# Mutating an antibody against a Fictibacillus HPr domain

The starting design was an antibody Fv that used both chains to cover helices and a neighbouring strand of an HPr domain-containing protein from Fictibacillus.

Target: MKTYCFLQEKMNSRTISKLVHKANEFEECQIYFEFDNCQMNAKSMLSMSKLSGMAGLCCITAQGQDQQDALEGIREICAGKLV

Starting design: VH: QVQLQESGPGLVKPSQTLSLTCSFSGFSLSSGENAVGWIRQPSGKGLEWLAHIYFGDITFYNPSLKSRLTISKDTSKNQVSLKITSVTAADTAVYFCARANLYEVALDSWGQGTLVTVSS VL: DIQMTQSTSSLSASVGDRVTITCRASQSVNHQLNWYQQKPGKAVKLLIYWASKLQSGVPSRFSGSGSGTDYTLTISSLQQEDFATYFCQQLWTTALTFGQGTKLEIK

The predicted pose of the binder on its target:
């Protein structure tokens, strides 16, 4: 299942850490960020750190149990609405 | 210049808690650009990652060891500590701390390691 | 967890030789693979990050390549100071894992 999120400002480590923690709430779901032909594992803080300083359109993929809830939670963080 | 140095007890008895300290200079954990991790190497074996600590209270642990590990920091002293509870001979290793550079996304600076032996 | 396998545990080579060390991941790590050098009594040294990027201060005779599950470290002209143990390490998953190491011995 895929969705898209526009990263409005430079991605910082605080936002990255919120995304990583949200992704880790979904133990039976694989979640990936794709930006500029790079793929990051949303559950890995180090993998996701590659997004640091980036802005623009990301494709987010979730595959597994609760994949819709996972994408919704991540999309809310990308929009800057929730923790 | 980034520097890290491990300190530990050298010898620990089985069932005790192993406490390690990483003292560092040349970077900060408060900026969100760095993390500190612990890695160990048993004699003649490969490297095993134990834990990271990031800015704030953000921590991650090796899932196979998570129940026995606690990583923490003392921001006033530029120190990161690791505790391993209920040690056995399997915990005998050289313990390293390392800086994770979050722009390169690599463990780009390591301490020289400290040997810890678990023995009666 | 992702297993990292370095199929060769030890190899011997002469100064001036081209040396390759291989690393295989149990699943794709999407270029999120680093190479480290370890010498006795010295701090571990980062050589290559993001599969192919050379760390500052590392000689240009070192290079990395690969994708997916298969990665290679190459030393184009071996020097006496290059005898060491070399480890690959993936950072795709939260649980970082390392290859078991390849010891390079110089004749």
């Amino acid at each position: 299942m895929k969705t898209y999120c526009f990263l409005q400002e430079k991605m910082n480590s605080r936002t990255i850490s919120k995304l990583v923690h949200k992704a880790n709430e979904f133990e039976e779901c694989q979640i990936y960020f794709e930006f500029d032909n790079c793929q990051m594992n949303a559950k890995s803080m180090l993998s996701m750190s590659k997004l640091s300083g980036m802005a623009g359109l990301c494709c987010i993929t979730a595959q597994g149990q609760d994949q819709q809830d996972a994408l919704e939670g991540i999309r809310e963080i990308c929009a800057g609405k929730l923790v | 210049q980034v520097q890290l140095q491990e300190s530990g007890p050298g010898l620990v008895k089985p069932s005790q808690t192993l406490s390690l300290t990483c003292s560092f200079s040349g970077f900060s954990l408060s900026s969100g650009e760095n993390a500190v991790g612990w890695i160990r190497q048993p004699s003649g074996k490969g490297l095993e990652w134990l834990a990271h600590i990031y800015f704030g209270d953000i921590t991650f642990y090796n899932p196979s060891l998570k129940s026995r590990l606690t990583i923490s920091k003392d921001t006033s002293k530029n120190q990161v500590s690791l505790k391993i509870t209920s040690v056995t001979a399997a915990d005998t290793a050289v313990y390293f701390c390392a800086r994770a550079n979050l722009y390169e996304v690599a463990l780009d600076s390591w301490g020289q390691g400290t040997l810890v032996t678990v023995s009666s | 967890d992702i297993q990292m396998t370095q199929s060769t545990s030890s190899l011997s080579a002469s100064v001036g030789d081209r040396v390759t060390i291989t690393c295989r991941a149990s699943q794709s790590v999407n270029h999120q693979l680093n190479w480290y050098q370890q010498k006795p009594g010295k701090a571990v040294k980062l050589l290559i990050y993001w599969a192919s990027k050379l760390q500052s201060g590392v000689p240009s005779r070192f290079s990395g390549s690969g994708s997916g599950t298969d990665y290679t470290l190459t030393i184009s002209s071996l020097q006496q100071e290059d005898f060491a143990t070399y480890f690959c390490q993936q950072l795709w998953t939260t649980a970082l894992t390392f290859g078991q190491g390849t010891k390079l011995e110089i004749k």

All structures and binding outcomes here were predicted, and none was checked by experiment. Numbering runs sequentially along each chain, without an antibody scheme.

The heavy chain lay against the helices, with heavy Tyr54 and Phe60 on target Met45. Light Trp92 covered target Tyr32 and the strand from Gln39 to Asn41. Side chains from both antibody chains gathered around target Leu46. Each mutant below was made from the best design up to that point, called the parent.

## Heavy Tyr54→Trp and light Thr94→Asn

Heavy Tyr54 rested on target Met45, and light Thr94 hydrogen-bonded to the backbone of target Lys43. Judged against the parent, the double mutant's predicted hold was far looser. It could not be placed reliably on the target. The larger ring may have been hard to fit, but either mutation could have been responsible.

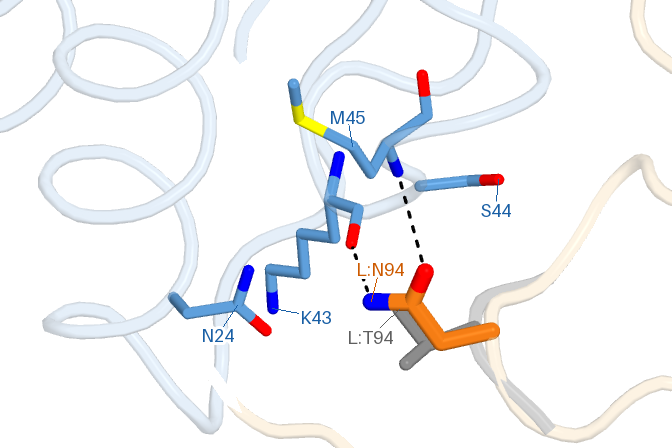
Light Thr94→Asn near target Asn24, Lys43, Ser44 and Met45, with the old side chain gray, the new one orange and target residues blue. Here and below, any dashes link polar atoms that lie close in one sampled model; the text follows the consensus of the predictions, so the two can differ.

## Light Thr94→Pro

Proline removed the hydroxyl available for bonding to the backbone of target Lys43. With it introduced, we saw tighter predicted binding, and this mutant became the parent. The ring nestled against target Lys43 and Ser44. That fit, or a stiffer loop, may have outweighed the lost bond and a second one between light Trp92 and target Ser44.

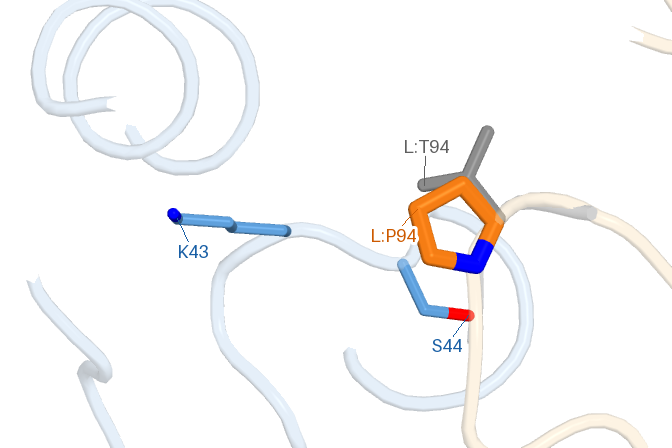
Light Thr94→Pro beside target Lys43 and Ser44.

## Light Thr93→Gly

Light Thr93 only grazed target Asn41 and Ser44. The glycine form gripped more tightly in the model and became the parent, keeping light Pro94. Its backbone hydrogen-bonded to target Ser44, probably because glycine permits turns that threonine resists. Heavy Phe60 also gained contact with target Ser17 and His21, while heavy Phe55 eased off target Ser13 and Arg14.

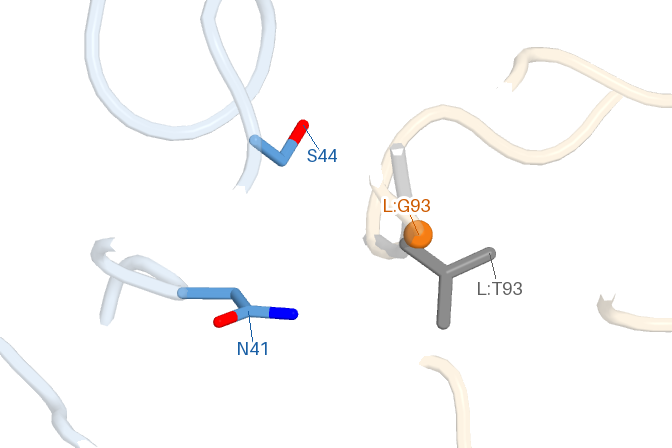
Light Thr93→Gly with target Asn41 and Ser44.

## Heavy Tyr54→Asp and heavy Phe60→Leu

Heavy Tyr54 now lay on target Met45 and Leu46, and heavy Phe60 on target Ser17, Val20, His21 and Met45. With both rings replaced, predicted affinity fell steeply, and no dependable binding arrangement emerged. A charge and a smaller side chain probably suited this largely greasy patch poorly, though their effects could not be separated.

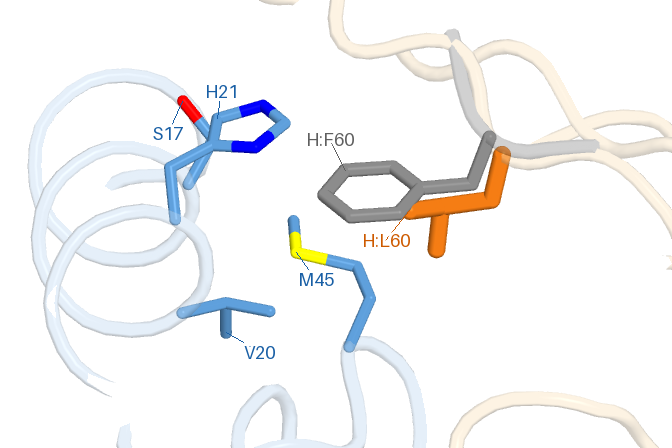
Heavy Phe60→Leu, laid onto the parent's pose, with target Ser17, Val20, His21 and Met45.

## Heavy His52→Ala

Heavy His52 leaned on target Leu46. Compared with the parent, the alanine mutant's modelled hold was far looser. Alanine made no lasting contact, and the backbone hydrogen bond from heavy Tyr103 to target Lys50 disappeared. Light Thr94→Pro had lost the histidine's contact yet improved, so the ring may have mattered more for supporting the surrounding loops.

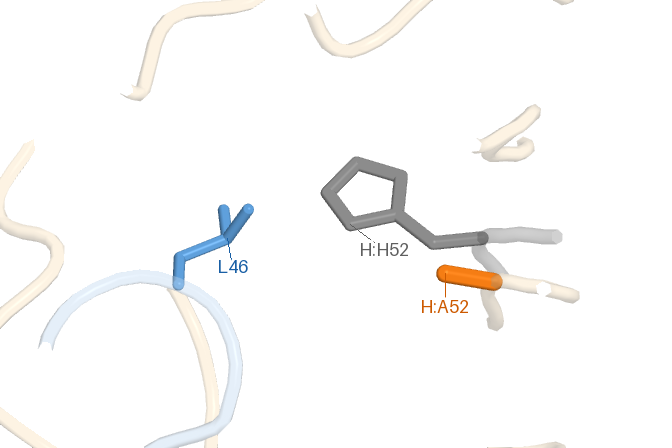
Heavy His52→Ala next to target Leu46.

## Heavy Gly32→Ser

Heavy Gly32 just brushed target Ser52. When serine went in, predicted binding stayed about level, and the parent was kept. The serine only skimmed target Ser13, suggesting that this position lay too far out to contribute much.

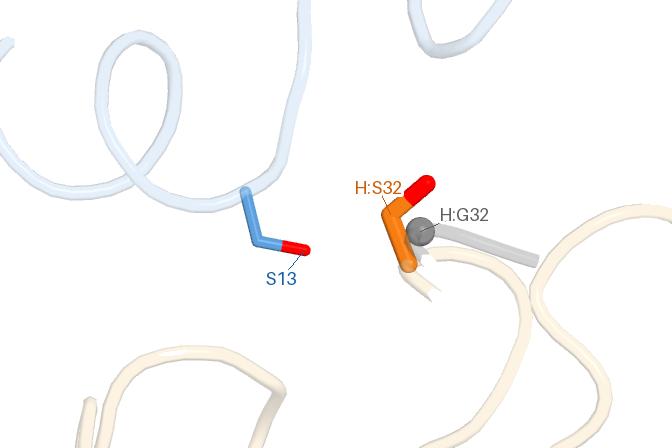
Heavy Gly32→Ser near target Ser13.

## Heavy Ile58→Asn

Heavy Ile58 sat against target Arg14 and Ser17. The asparagine form was predicted to grip less tightly. It kept contact with target Ser17 and added a hydrogen bond there, but heavy His52 left target Leu46 and heavy Tyr103 lost its bond to target Lys50. The new bond may not have repaid the cost of stripping water from an amide.

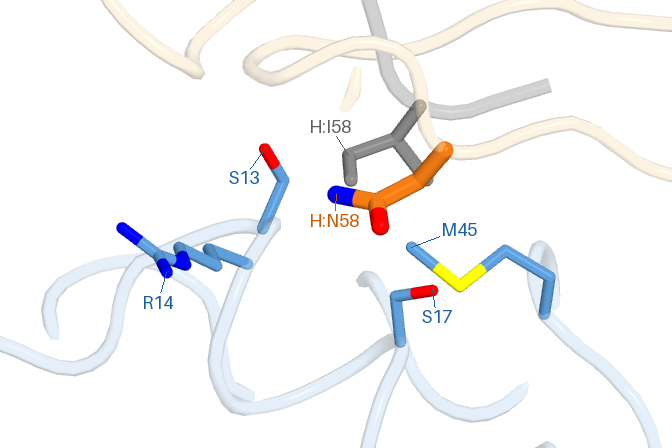
Heavy Ile58→Asn among target Ser13, Arg14, Ser17 and Met45.

## Heavy Tyr54→Phe

This mutation took the hydroxyl off the ring covering target Met45 and Leu46. Computed affinity held roughly steady, so the parent stayed. Phenylalanine covered the same pair, implying that the ring did the work. Heavy His52 lost its contact with target Leu46 at no evident cost.

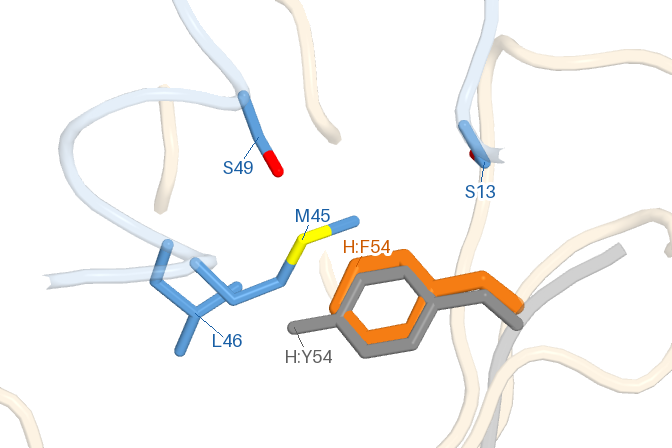
Heavy Tyr54→Phe with target Ser13, Met45, Leu46 and Ser49.

## Heavy Tyr103→Leu

Heavy Tyr103 made a backbone hydrogen bond to target Lys50. Beside the parent, the leucine mutant's predicted hold was neither clearly firmer nor looser, and it was not kept. Leucine scarcely reached the lysine, so neither that bond nor the aromatic ring seemed essential.

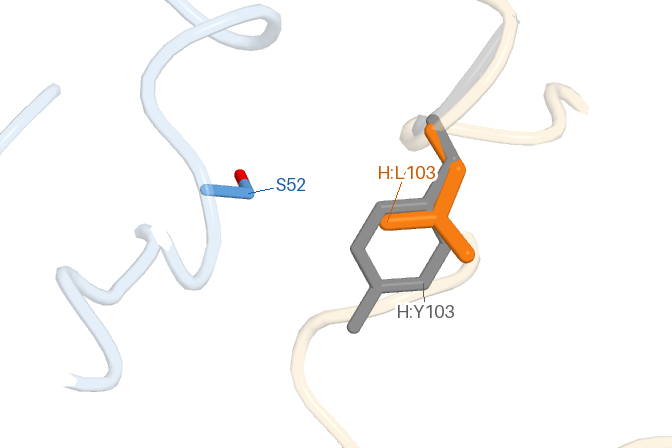
Heavy Tyr103→Leu near target Ser52.

## Light Asn30→Thr and light Gln32→Leu

Light Asn30 hydrogen-bonded to target Gln39, while light Gln32 bridged the backbone of target Gln39 and target Ser47. With both mutations introduced, the model showed far looser binding and no trustworthy placement. Leucine's side chain cannot form hydrogen bonds, so a broken bridge was a plausible cause, although the threonine may have contributed.

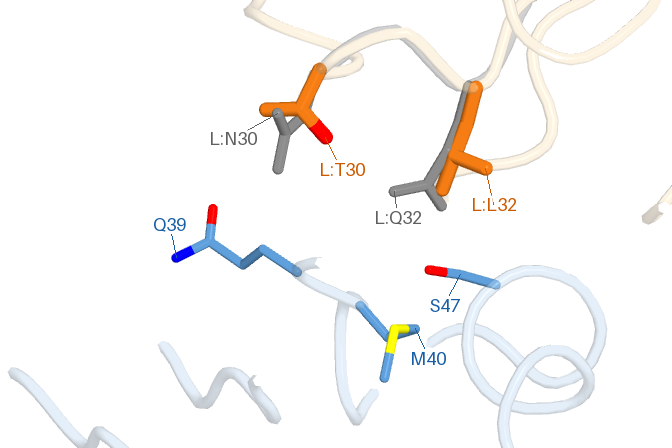
Light Asn30→Thr and Gln32→Leu, laid onto the parent's pose, with target Gln39, Met40 and Ser47.

## Light Pro94→Arg

Light Pro94 rested against target Lys43. The arginine form was predicted to grip about as tightly, and proline stayed. Arginine made only glancing contact with target Asn24, Lys43 and Ser44. However, light Leu91 gained a backbone-to-backbone hydrogen bond with target Ser47, and heavy Tyr54 reached target Ser13. These gains may have compensated, making proline's ring dispensable.

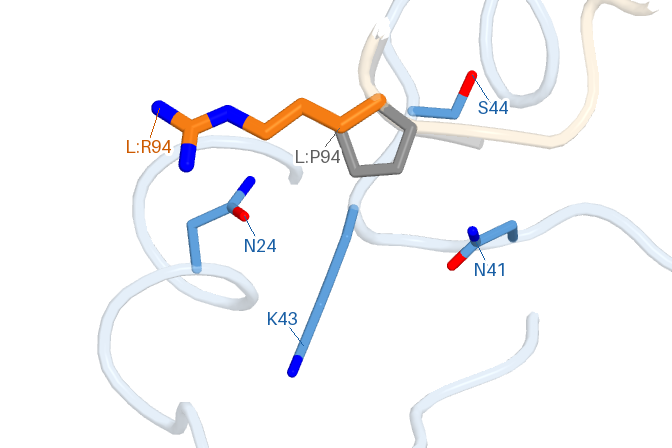
Light Pro94→Arg with target Asn24, Asn41, Lys43 and Ser44.

## Heavy Ile58→Asp

Here a negative charge replaced the isoleucine lying on target Arg14 and Ser17. Predicted affinity fell. Like asparagine, aspartate hydrogen-bonded to target Ser17 while the same heavy His52 and Tyr103 contacts vanished, and no salt bridge formed with target Arg14. The two mutants together suggested a preference for nonpolar packing here.

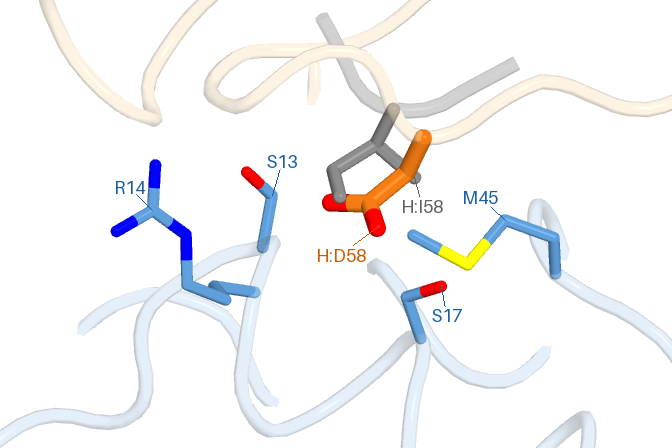
Heavy Ile58→Asp among target Ser13, Arg14, Ser17 and Met45.

## Heavy Phe55→Thr and light Trp92→Tyr

Heavy Phe55 hardly met target Ser13, whereas light Trp92 spread over target Tyr32, Gln39, Met40 and Asn41, with a backbone hydrogen bond to the last. Relative to the parent, this mutant's computed hold was looser. The antibody sat differently, with the threonine grazing target Lys50 and the tyrosine brushing target Asn24 and Met45. Losing the broad indole ring was the likelier cause, but it was not tested alone.

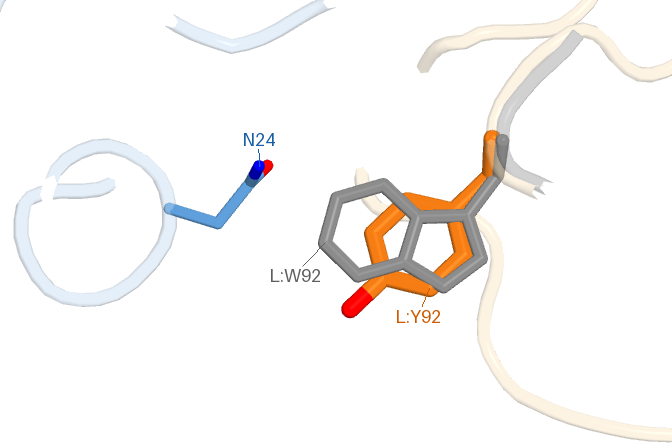
Light Trp92→Tyr near target Asn24, with the parent laid onto the mutant's pose.

## Heavy Phe55→Pro and light Gln32→Asn

Heavy Phe55 lay at the edge of target Ser13, and light Gln32 bonded to target Ser47 and the backbone of target Gln39. When both were changed, we saw tighter predicted binding, and this mutant became the parent. Asparagine kept both bonds, while proline stayed peripheral. Light Trp50 gained contact with target Met40, and heavy Tyr103 with target Ser52. The shorter amide may have drawn the surfaces together, or proline may have settled its loop; neither could be credited alone.

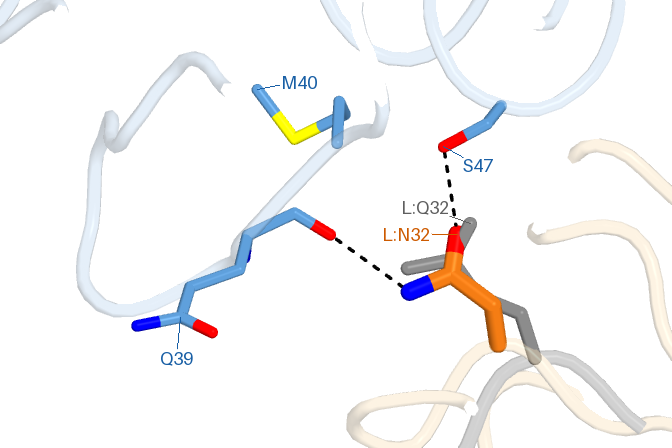
Light Gln32→Asn with target Gln39, Met40 and Ser47.

## Light Asn32→Thr

Light Asn32 linked the backbone of target Gln39 to target Ser47. The threonine form gripped far less tightly in the model. It found no stable partner, light Trp50 came off target Met40, and light Leu91 came off target Ser47. A short side chain with a single hydroxyl probably could not span the gap as an amide did.

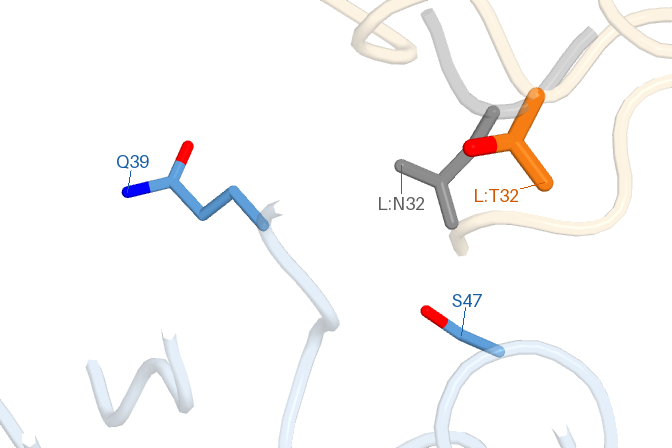
Light Asn32→Thr beside target Gln39 and Ser47.

## The combination: heavy Phe55→Pro with light Gln32→Asn, Thr93→Gly and Thr94→Pro

The best design carried these four mutations. It was predicted to bind far better than the start, with a confidently modelled interface.

Final design: VH: QVQLQESGPGLVKPSQTLSLTCSFSGFSLSSGENAVGWIRQPSGKGLEWLAHIYPGDITFYNPSLKSRLTISKDTSKNQVSLKITSVTAADTAVYFCARANLYEVALDSWGQGTLVTVSS VL: DIQMTQSTSSLSASVGDRVTITCRASQSVNHNLNWYQQKPGKAVKLLIYWASKLQSGVPSRFSGSGSGTDYTLTISSLQQEDFATYFCQQLWGPALTFGQGTKLEIK

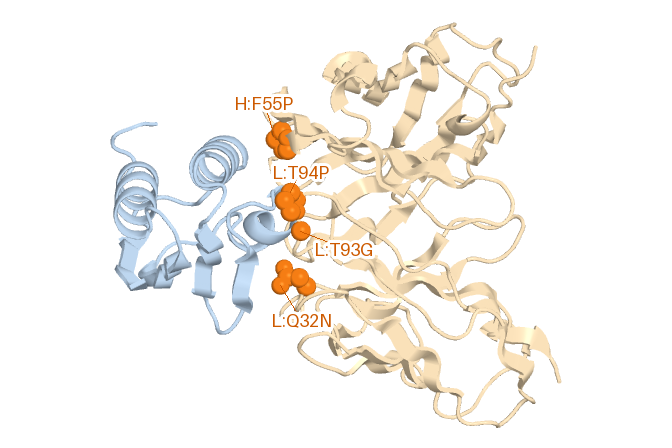
The whole final complex, with the target pale blue, the binder pale orange and side chains that differ from the start as orange spheres.

## What this target wants from a binder

On the light chain, the predictions favored an amide at position 32, bridging the target's strand at Gln39 and its helix at Ser47. They favored glycine at light 93 for a backbone bond to target Ser44, and probably a broad tryptophan at light 92 over the strands. At light 94, proline beat threonine, and arginine later did about as well as proline.

On the heavy chain, they favored keeping His52 near target Leu46 and nonpolar Ile58 against target Ser17. Rings over target Met45 also appeared useful: tyrosine or phenylalanine at heavy 54, and phenylalanine at heavy 60, though the latter was changed only in a pair. Heavy 32 and 103 tolerated the substitutions tried, and heavy 55 needed no aromatic ring.

The predictions argued against shrinking heavy 52 to alanine, putting asparagine or aspartate at heavy 58, stripping both rings from the hydrophobic patch, or giving up the amide at light 32.